Biochemist: A phenylalanine at the start of a helix, with arginines all around, marks this site on an HxlR-family transcriptional regulator from Actinomycetes.

The target is: MHSPPTRNDEDRVRLSAVLEFVGRRWIGAILLGLGHGPTRFGEIQRQAPGLSARMLTVRLRELEAAGLVERAVEPTMPVTVRYRLTQQGEDLLRSLQGLADYGRRWGLPAG

The starting minibinder, 86 residues long, is: MSRERIEEVHRLVEAVREGDTDAFRDAARAVKELAEEAREEGHDEFAERARDAEEIGEGEPNPYAYDYLDDIISDLLELVEREERQ

Structural biologist: All structures and binding effects here are computed, not measured, and may be mistaken.

Biochemist: The first round is Asp52Ser/Asp70Pro. Binder Asp52 hydrogen-bonds to target Gln45 and touches Ala53, while Asp70 rests on target Pro78. If built, would this variant beat the starting design, our baseline?

Structural biologist: Probably not; it is predicted to fall far short. No reliable complex emerges. Serine may be too short to reach Gln45, and proline may disrupt the binder's fourth helix.

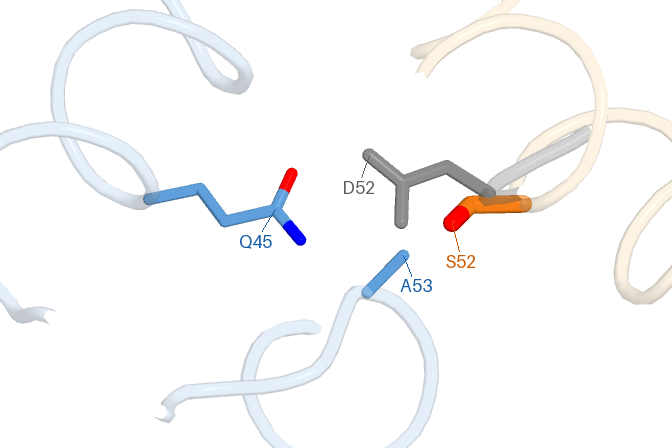
Asp52Ser near target Gln45 and Ala53, with the old side chain gray, the new one orange and target residues blue. Throughout, dashed lines are the polar contacts of just the one model drawn; the description keeps to bonds found in a majority of the models.

Biochemist: In Glu58Leu/Ala65Ile, the old residues only graze target Arg54 and Thr57, respectively. Is this a better binder?

Structural biologist: No, it is predicted to be poorer. Ile65 settles against Thr57, but Leu58 finds no lasting partner. Removing an acid near an arginine may cost more than the packing gains.

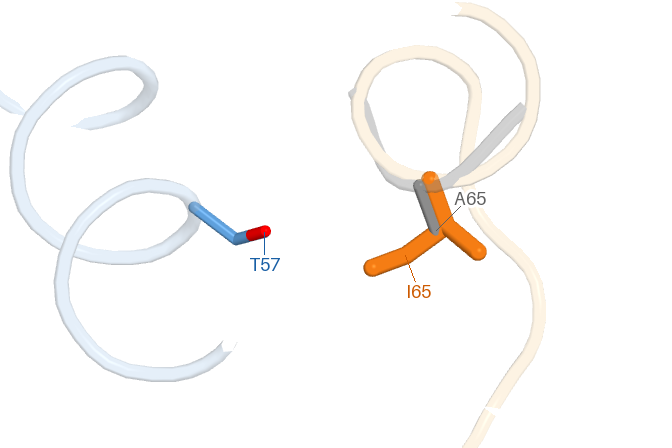
Ala65Ile beside target Thr57.

Biochemist: Asp52Lys/Tyr68Phe changes two hydrogen-bond partners of target Gln45; Tyr68 also covers target Phe41, Gly42 and Ala53. A colleague expects weaker binding. Is that so?

Structural biologist: Yes, the prediction is far weaker, with no dependable binding mode. Phenylalanine lacks the bonding hydroxyl, and lysine brings positive charge to an already basic surface; either could be responsible.

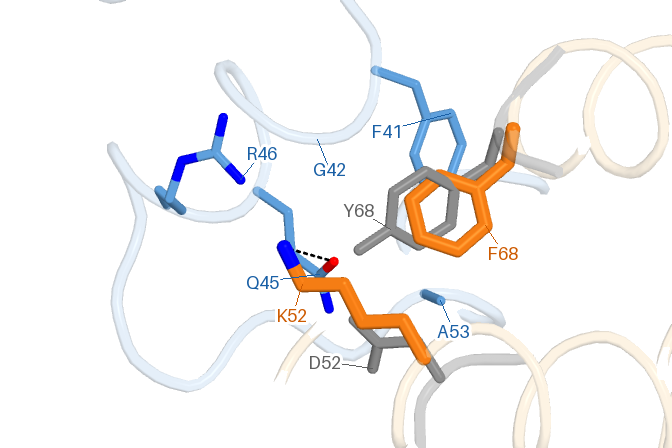
Tyr68Phe and Asp52Lys near target Phe41, Gly42, Gln45, Arg46 and Ala53.

Biochemist: Now Glu55Arg/Asp67Glu. Glu55 lies against target Arg54, with a backbone hydrogen bond. Asp67 forms a salt bridge with target Arg71, hydrogen-bonds to Tyr83 and touches Val81. Does binding improve?

Structural biologist: No, predicted binding drops sharply, and the binder's placement is uncertain. Arg55 may repel Arg54, and the longer glutamate may fit Asp67's network badly.

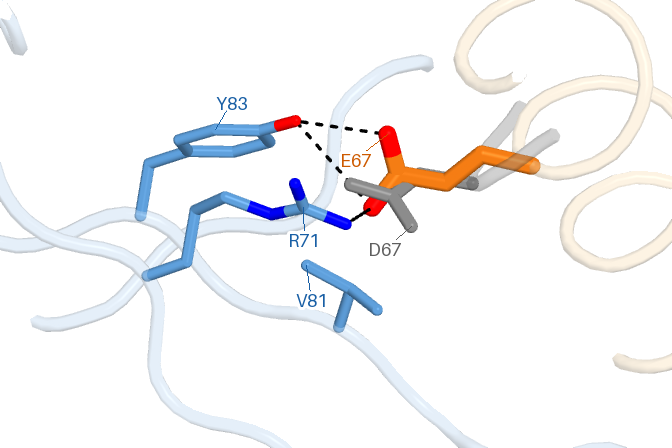
Asp67Glu among target Arg71, Val81 and Tyr83.

Biochemist: Glu55Asp/Tyr64Lys shortens that Arg54 partner and replaces a ring touching target Thr57, Leu60, Arg61, Glu64, Arg71 and Tyr83, with a hydrogen bond to Glu64. Is the association less stable?

Structural biologist: Yes, much less in the model, which offers no trustworthy arrangement. Lysine plausibly suits this partly nonpolar, arginine-edged patch poorly, though Asp55 may contribute.

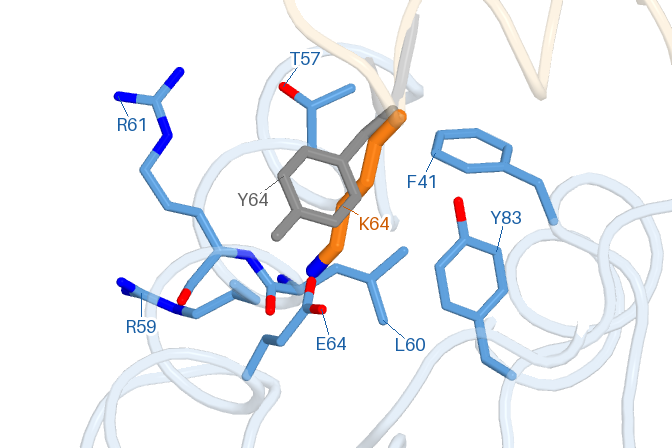
Tyr64Lys, overlaid on the earlier pose, near target Phe41, Thr57, Leu60, Arg61, Glu64 and Tyr83.

Biochemist: Asn62Leu/Tyr64Trp changes the same tyrosine, plus a loop residue that brushes target Thr57 and Arg61. Would it beat the baseline?

Structural biologist: Probably not; it is expected to trail badly. Trp64 keeps only Thr57, Leu62 just skims Arg61, and binder Asp67 stops packing against Tyr83. The larger ring may be too bulky to settle in.

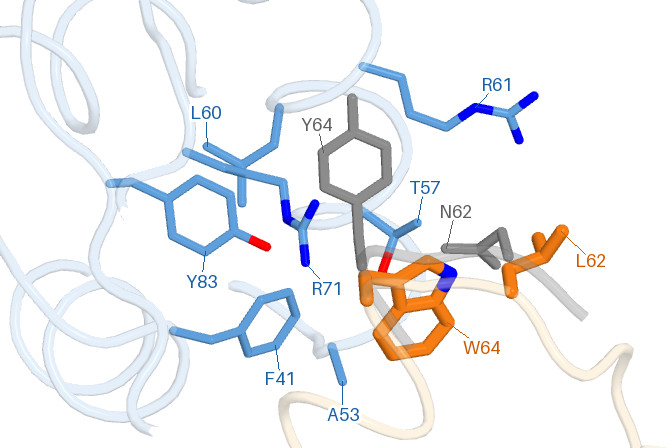
Tyr64Trp and Asn62Leu near target Phe41, Thr57, Leu60, Arg61, Arg71 and Tyr83.

Biochemist: Glu55Arg/Glu58Asp alters both acids beside target Arg54, one touching it closely and one faintly. Is this the better binder?

Structural biologist: No, it is predicted to be far poorer, without a convincing docked structure. Both Arg55 variants fare badly, consistent with repulsion, though each carries another mutation.

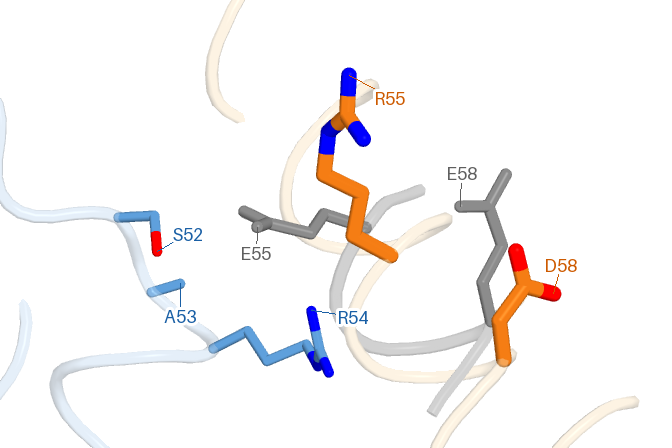
Glu55Arg and Glu58Asp near target Ser52, Ala53 and Arg54.

Biochemist: Gly59Met/Tyr64Pro replaces a loop glycine that scarcely meets target Arg54, and the tyrosine spanning the Leu60 patch. Am I right to expect weaker binding?

Structural biologist: No, it is predicted to bind more strongly and becomes the baseline. Met59 lies against target Arg54 and Thr57. Pro64 gives up Glu64, Arg71 and Tyr83, keeps Thr57, Leu60 and Arg61, and gains Phe41; binder Asn62 now leans on Arg61. Proline often suits the start of a helix, and methionine adds nonpolar contact, so either may help.

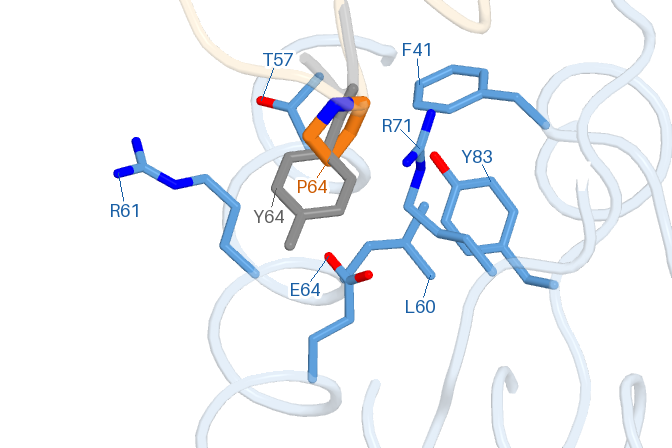
Tyr64Pro among target Phe41, Thr57, Leu60, Arg61, Glu64, Arg71 and Tyr83.

Biochemist: In Glu48Arg/Asp52Gln, Glu48 grazes target Gln45, while Asp52 hydrogen-bonds to it and touches Ala53. Does binding go up?

Structural biologist: No, computed binding goes down. Gln52 keeps Ala53 but loses the hydrogen bond, and Arg48 makes no stable contact. Losing two acids probably hurts against so basic a site.

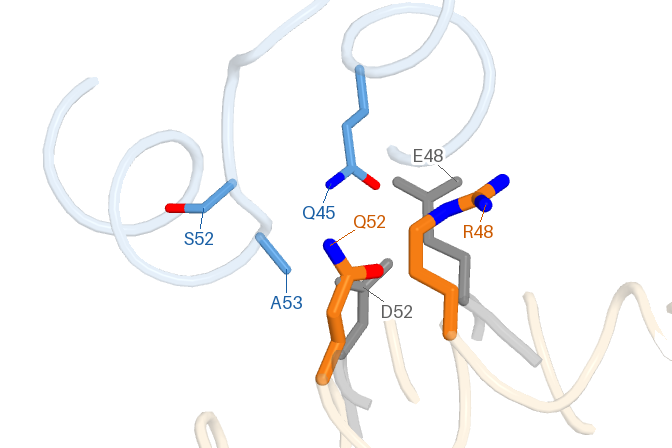
Asp52Gln and Glu48Arg near target Gln45, Ser52 and Ala53.

Biochemist: Ile56Lys/Leu77Pro replaces nonpolar contacts with target Ala53 and Pro78, respectively. Does it destabilize the association?

Structural biologist: Yes, severely, according to the prediction, which cannot place the binder with confidence. A charge against Ala53 and a proline within the fourth helix are both plausible causes.

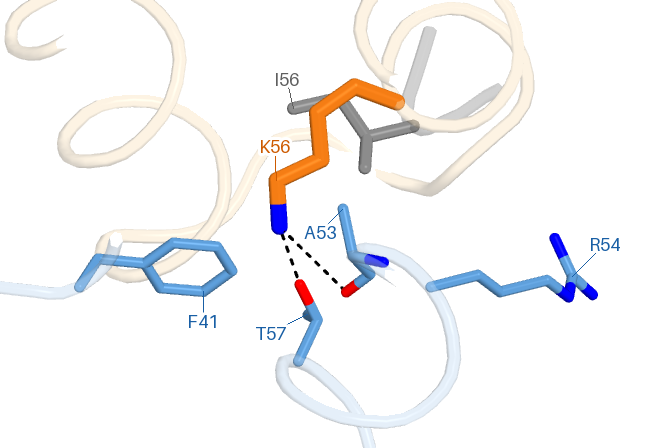
Ile56Lys near target Phe41, Ala53, Arg54 and Thr57.

Biochemist: Glu48Asp/Asn62Ser shortens the acid at the edge of target Gln45 and the residue leaning on Arg61. Would that outdo the baseline?

Structural biologist: Probably not; they are predicted to be about even, so the baseline stays. Ser62 still meets Arg61, and Asp48 has no persistent contact. Keeping the charge and that loop contact seems sufficient.

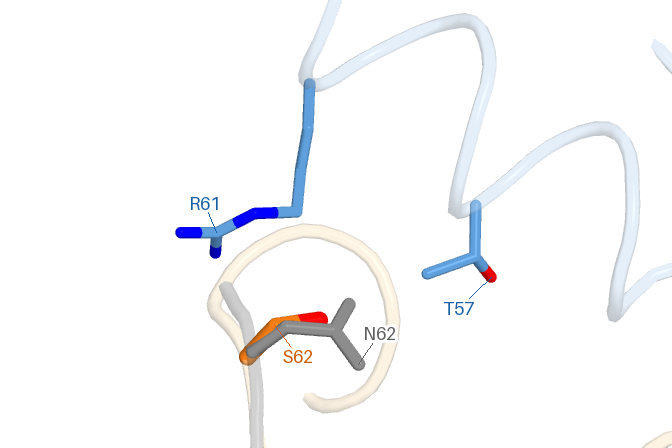
Asn62Ser beside target Thr57 and Arg61.

Biochemist: Ile56Val/Asn62Thr alters the residues touching target Ala53 and Arg61. Is it a better binder?

Structural biologist: No, a much poorer one by prediction. Yet both contacts survive, and binder Pro63 gains one with target Arg71. The contacts don't explain this loss.

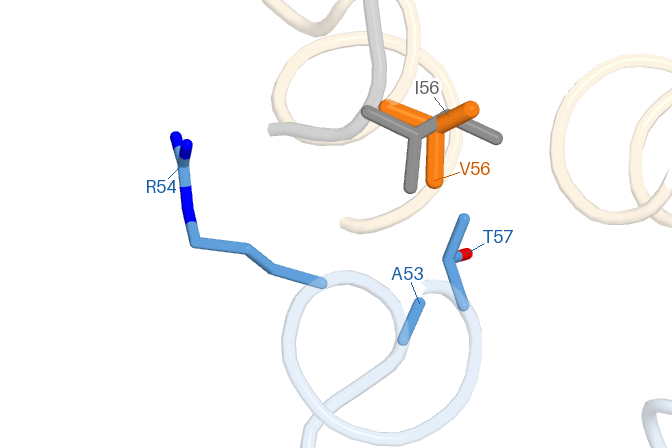
Ile56Val near target Ala53, Arg54 and Thr57.

Biochemist: Pro64Lys/Asp67Asn changes the proline on the target's Phe41–Leu60 patch and the acid bonded to its Arg71 and Tyr83. Is my colleague right to expect poorer binding?

Structural biologist: Yes, predicted binding is far poorer, and no credible complex appears. Asparagine cannot form the salt bridge, and lysine may again be unsuited to that patch.

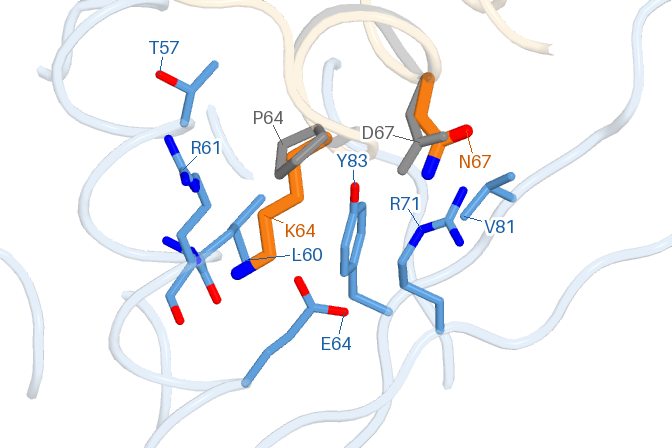
Pro64Lys and Asp67Asn, overlaid on the earlier pose, near target Thr57, Leu60, Arg61, Glu64, Arg71, Val81 and Tyr83.

Biochemist: Tyr68Trp/Asp75Phe replaces the ring over target Phe41 and Gly42, and a salt bridge to target Arg40. Does binding strengthen?

Structural biologist: No, modelled binding falls steeply. Trp68 keeps Phe41 and Ala53 but loses Gly42 and Gln45, and Phe75 finds no regular partner. Despite small gains elsewhere, binder Asp70 and Asp71 stop packing against Pro78 and Arg40. Both extra bulk and lost charge may matter.

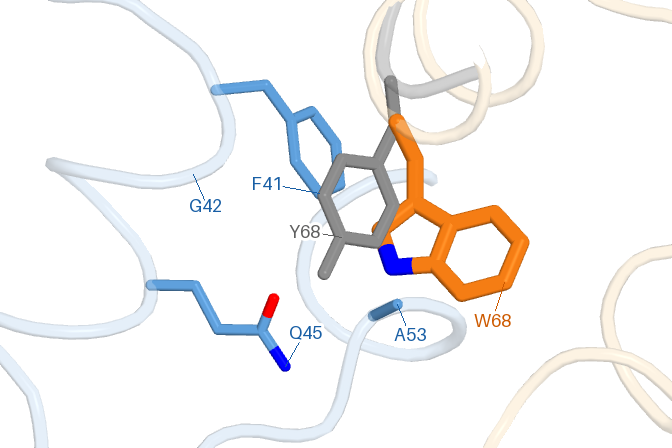
Tyr68Trp near target Phe41, Gly42, Gln45 and Ala53.

Biochemist: Next is Arg17His/Asp70Glu. Binder Arg17 touches target Val79 and sits near the like-charged Arg71; Asp70 rests on Pro78. Is the complex less stable?

Structural biologist: Yes, it is predicted to be. His17 has no sustained contact, Glu70 only brushes Pro78 and Val79, and binder His10 leaves target Met77. Looser packing on this loop may outweigh any relief from repulsion.

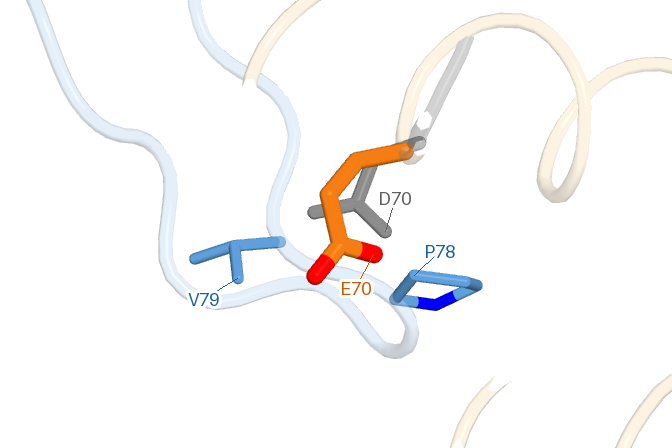
Asp70Glu beside target Pro78 and Val79.

Biochemist: In Ile56Leu/Asp71Glu, Ile56 touches target Ala53. Asp71 lies against target Arg40, forms a salt bridge with it, and hydrogen-bonds to the Phe41 and Gly42 backbone. Would this variant beat the baseline?

Structural biologist: Most likely, yes; with stronger predicted binding, it becomes the baseline. Both new residues keep those contacts, while binder Tyr68 leaves Ala53, Leu77 leaves Pro78, and Arg49 nears target Arg40. The contacts don't explain the gain, though a subtly better fit is possible.

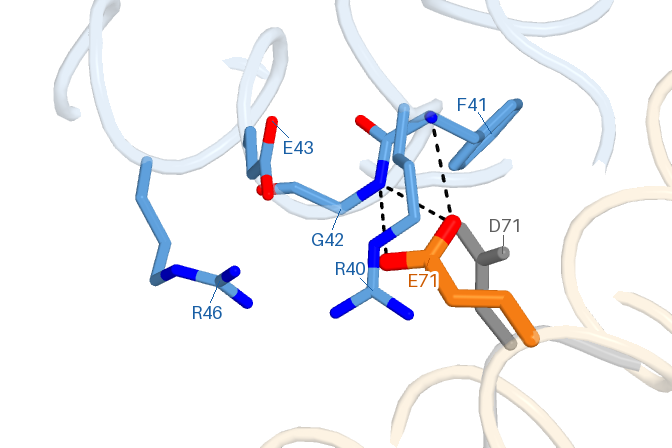
Asp71Glu near target Arg40, Phe41, Gly42, Glu43 and Arg46.

Biochemist: Asp70Ile/Glu71Asp replaces the acid on target Pro78 and shortens the one gripping Arg40 and the adjoining backbone. Is this the better binder?

Structural biologist: No, it is predicted to be poorer. Asp71 keeps Arg40 but loses the backbone bonds, and Ile70 only skims Pro78 and Val79. Binder His10 and Ile73 leave that loop, although Leu77 returns. Aspartate made those backbone bonds earlier, so length alone is an unlikely explanation.

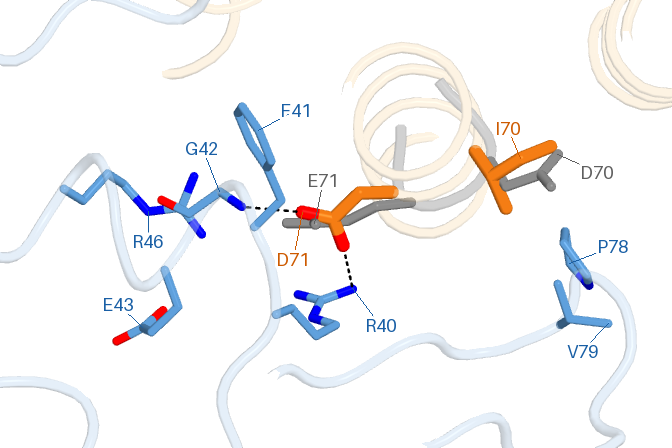
Glu71Asp and Asp70Ile near target Arg40, Phe41, Gly42, Arg46, Pro78 and Val79.

Biochemist: Asp52Glu/Pro64Arg lengthens the partner of target Gln45 and Ala53, and replaces the proline on Phe41, Thr57, Leu60 and Arg61. Should I expect weaker binding?

Structural biologist: Yes, the prediction is weaker. Both positions keep their contacts, Arg64 adds target Tyr83 and a salt bridge to Glu64, and binder Glu55 bridges to Arg54, although Asn62 leaves Arg61. Lost rigidity or added positive charge may outweigh the extra contacts.

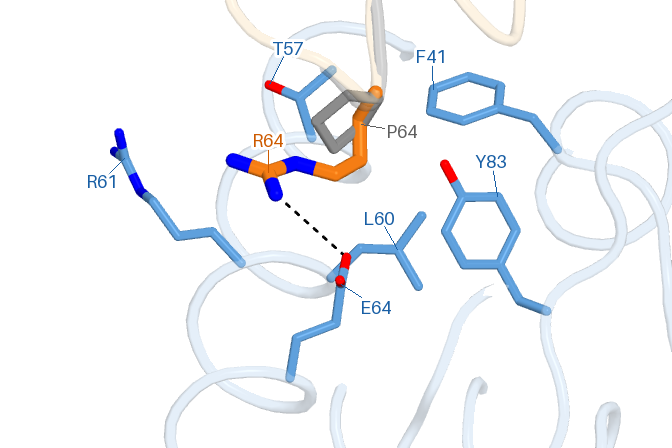
Pro64Arg among target Phe41, Thr57, Leu60, Arg61, Glu64 and Tyr83.

Biochemist: Which design is best overall?

Structural biologist: Ile56Leu/Gly59Met/Tyr64Pro/Asp71Glu, which is predicted to bind far better than the start, with a confidently modelled interface.

Its sequence is: MSRERIEEVHRLVEAVREGDTDAFRDAARAVKELAEEAREEGHDEFAERARDAEELGEMEPNPPAYDYLDEIISDLLELVEREERQ

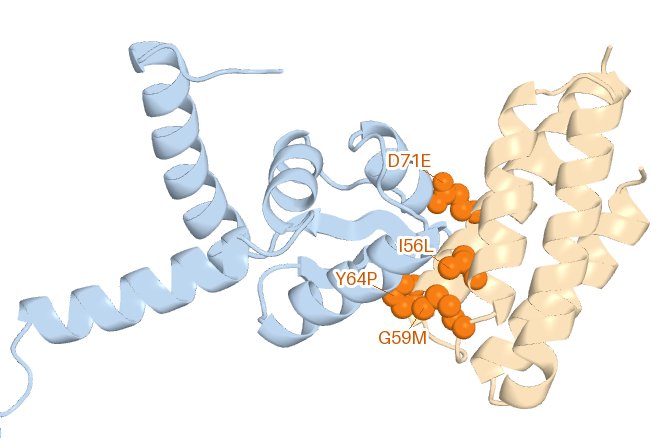
The final complex, with the target pale blue, the binder pale orange and side chains differing from the start as orange spheres.

Biochemist: So what does this target want?

Structural biologist: Mutations came in pairs, so individual preferences are inferences. The predictions favor acids facing the target's arginines: binder Glu71 and Asp75 at Arg40, Asp67 at Arg71, and Glu55 at Arg54. Glu71 also binds the target backbone at the start of a helix, and Asp52 bonds to Gln45.

For packing, they favor binder Pro64 and Tyr68 around target Phe41, Leu56 on Ala53, Met59 on Arg54, and His10, Asp70 and Ile73 against Pro78. Asparagine or serine suits position 62.

They argue against new positive charges at binder positions 52, 55, 56 and 64, tryptophan at 64 or 68, and proline deep within the fourth helix.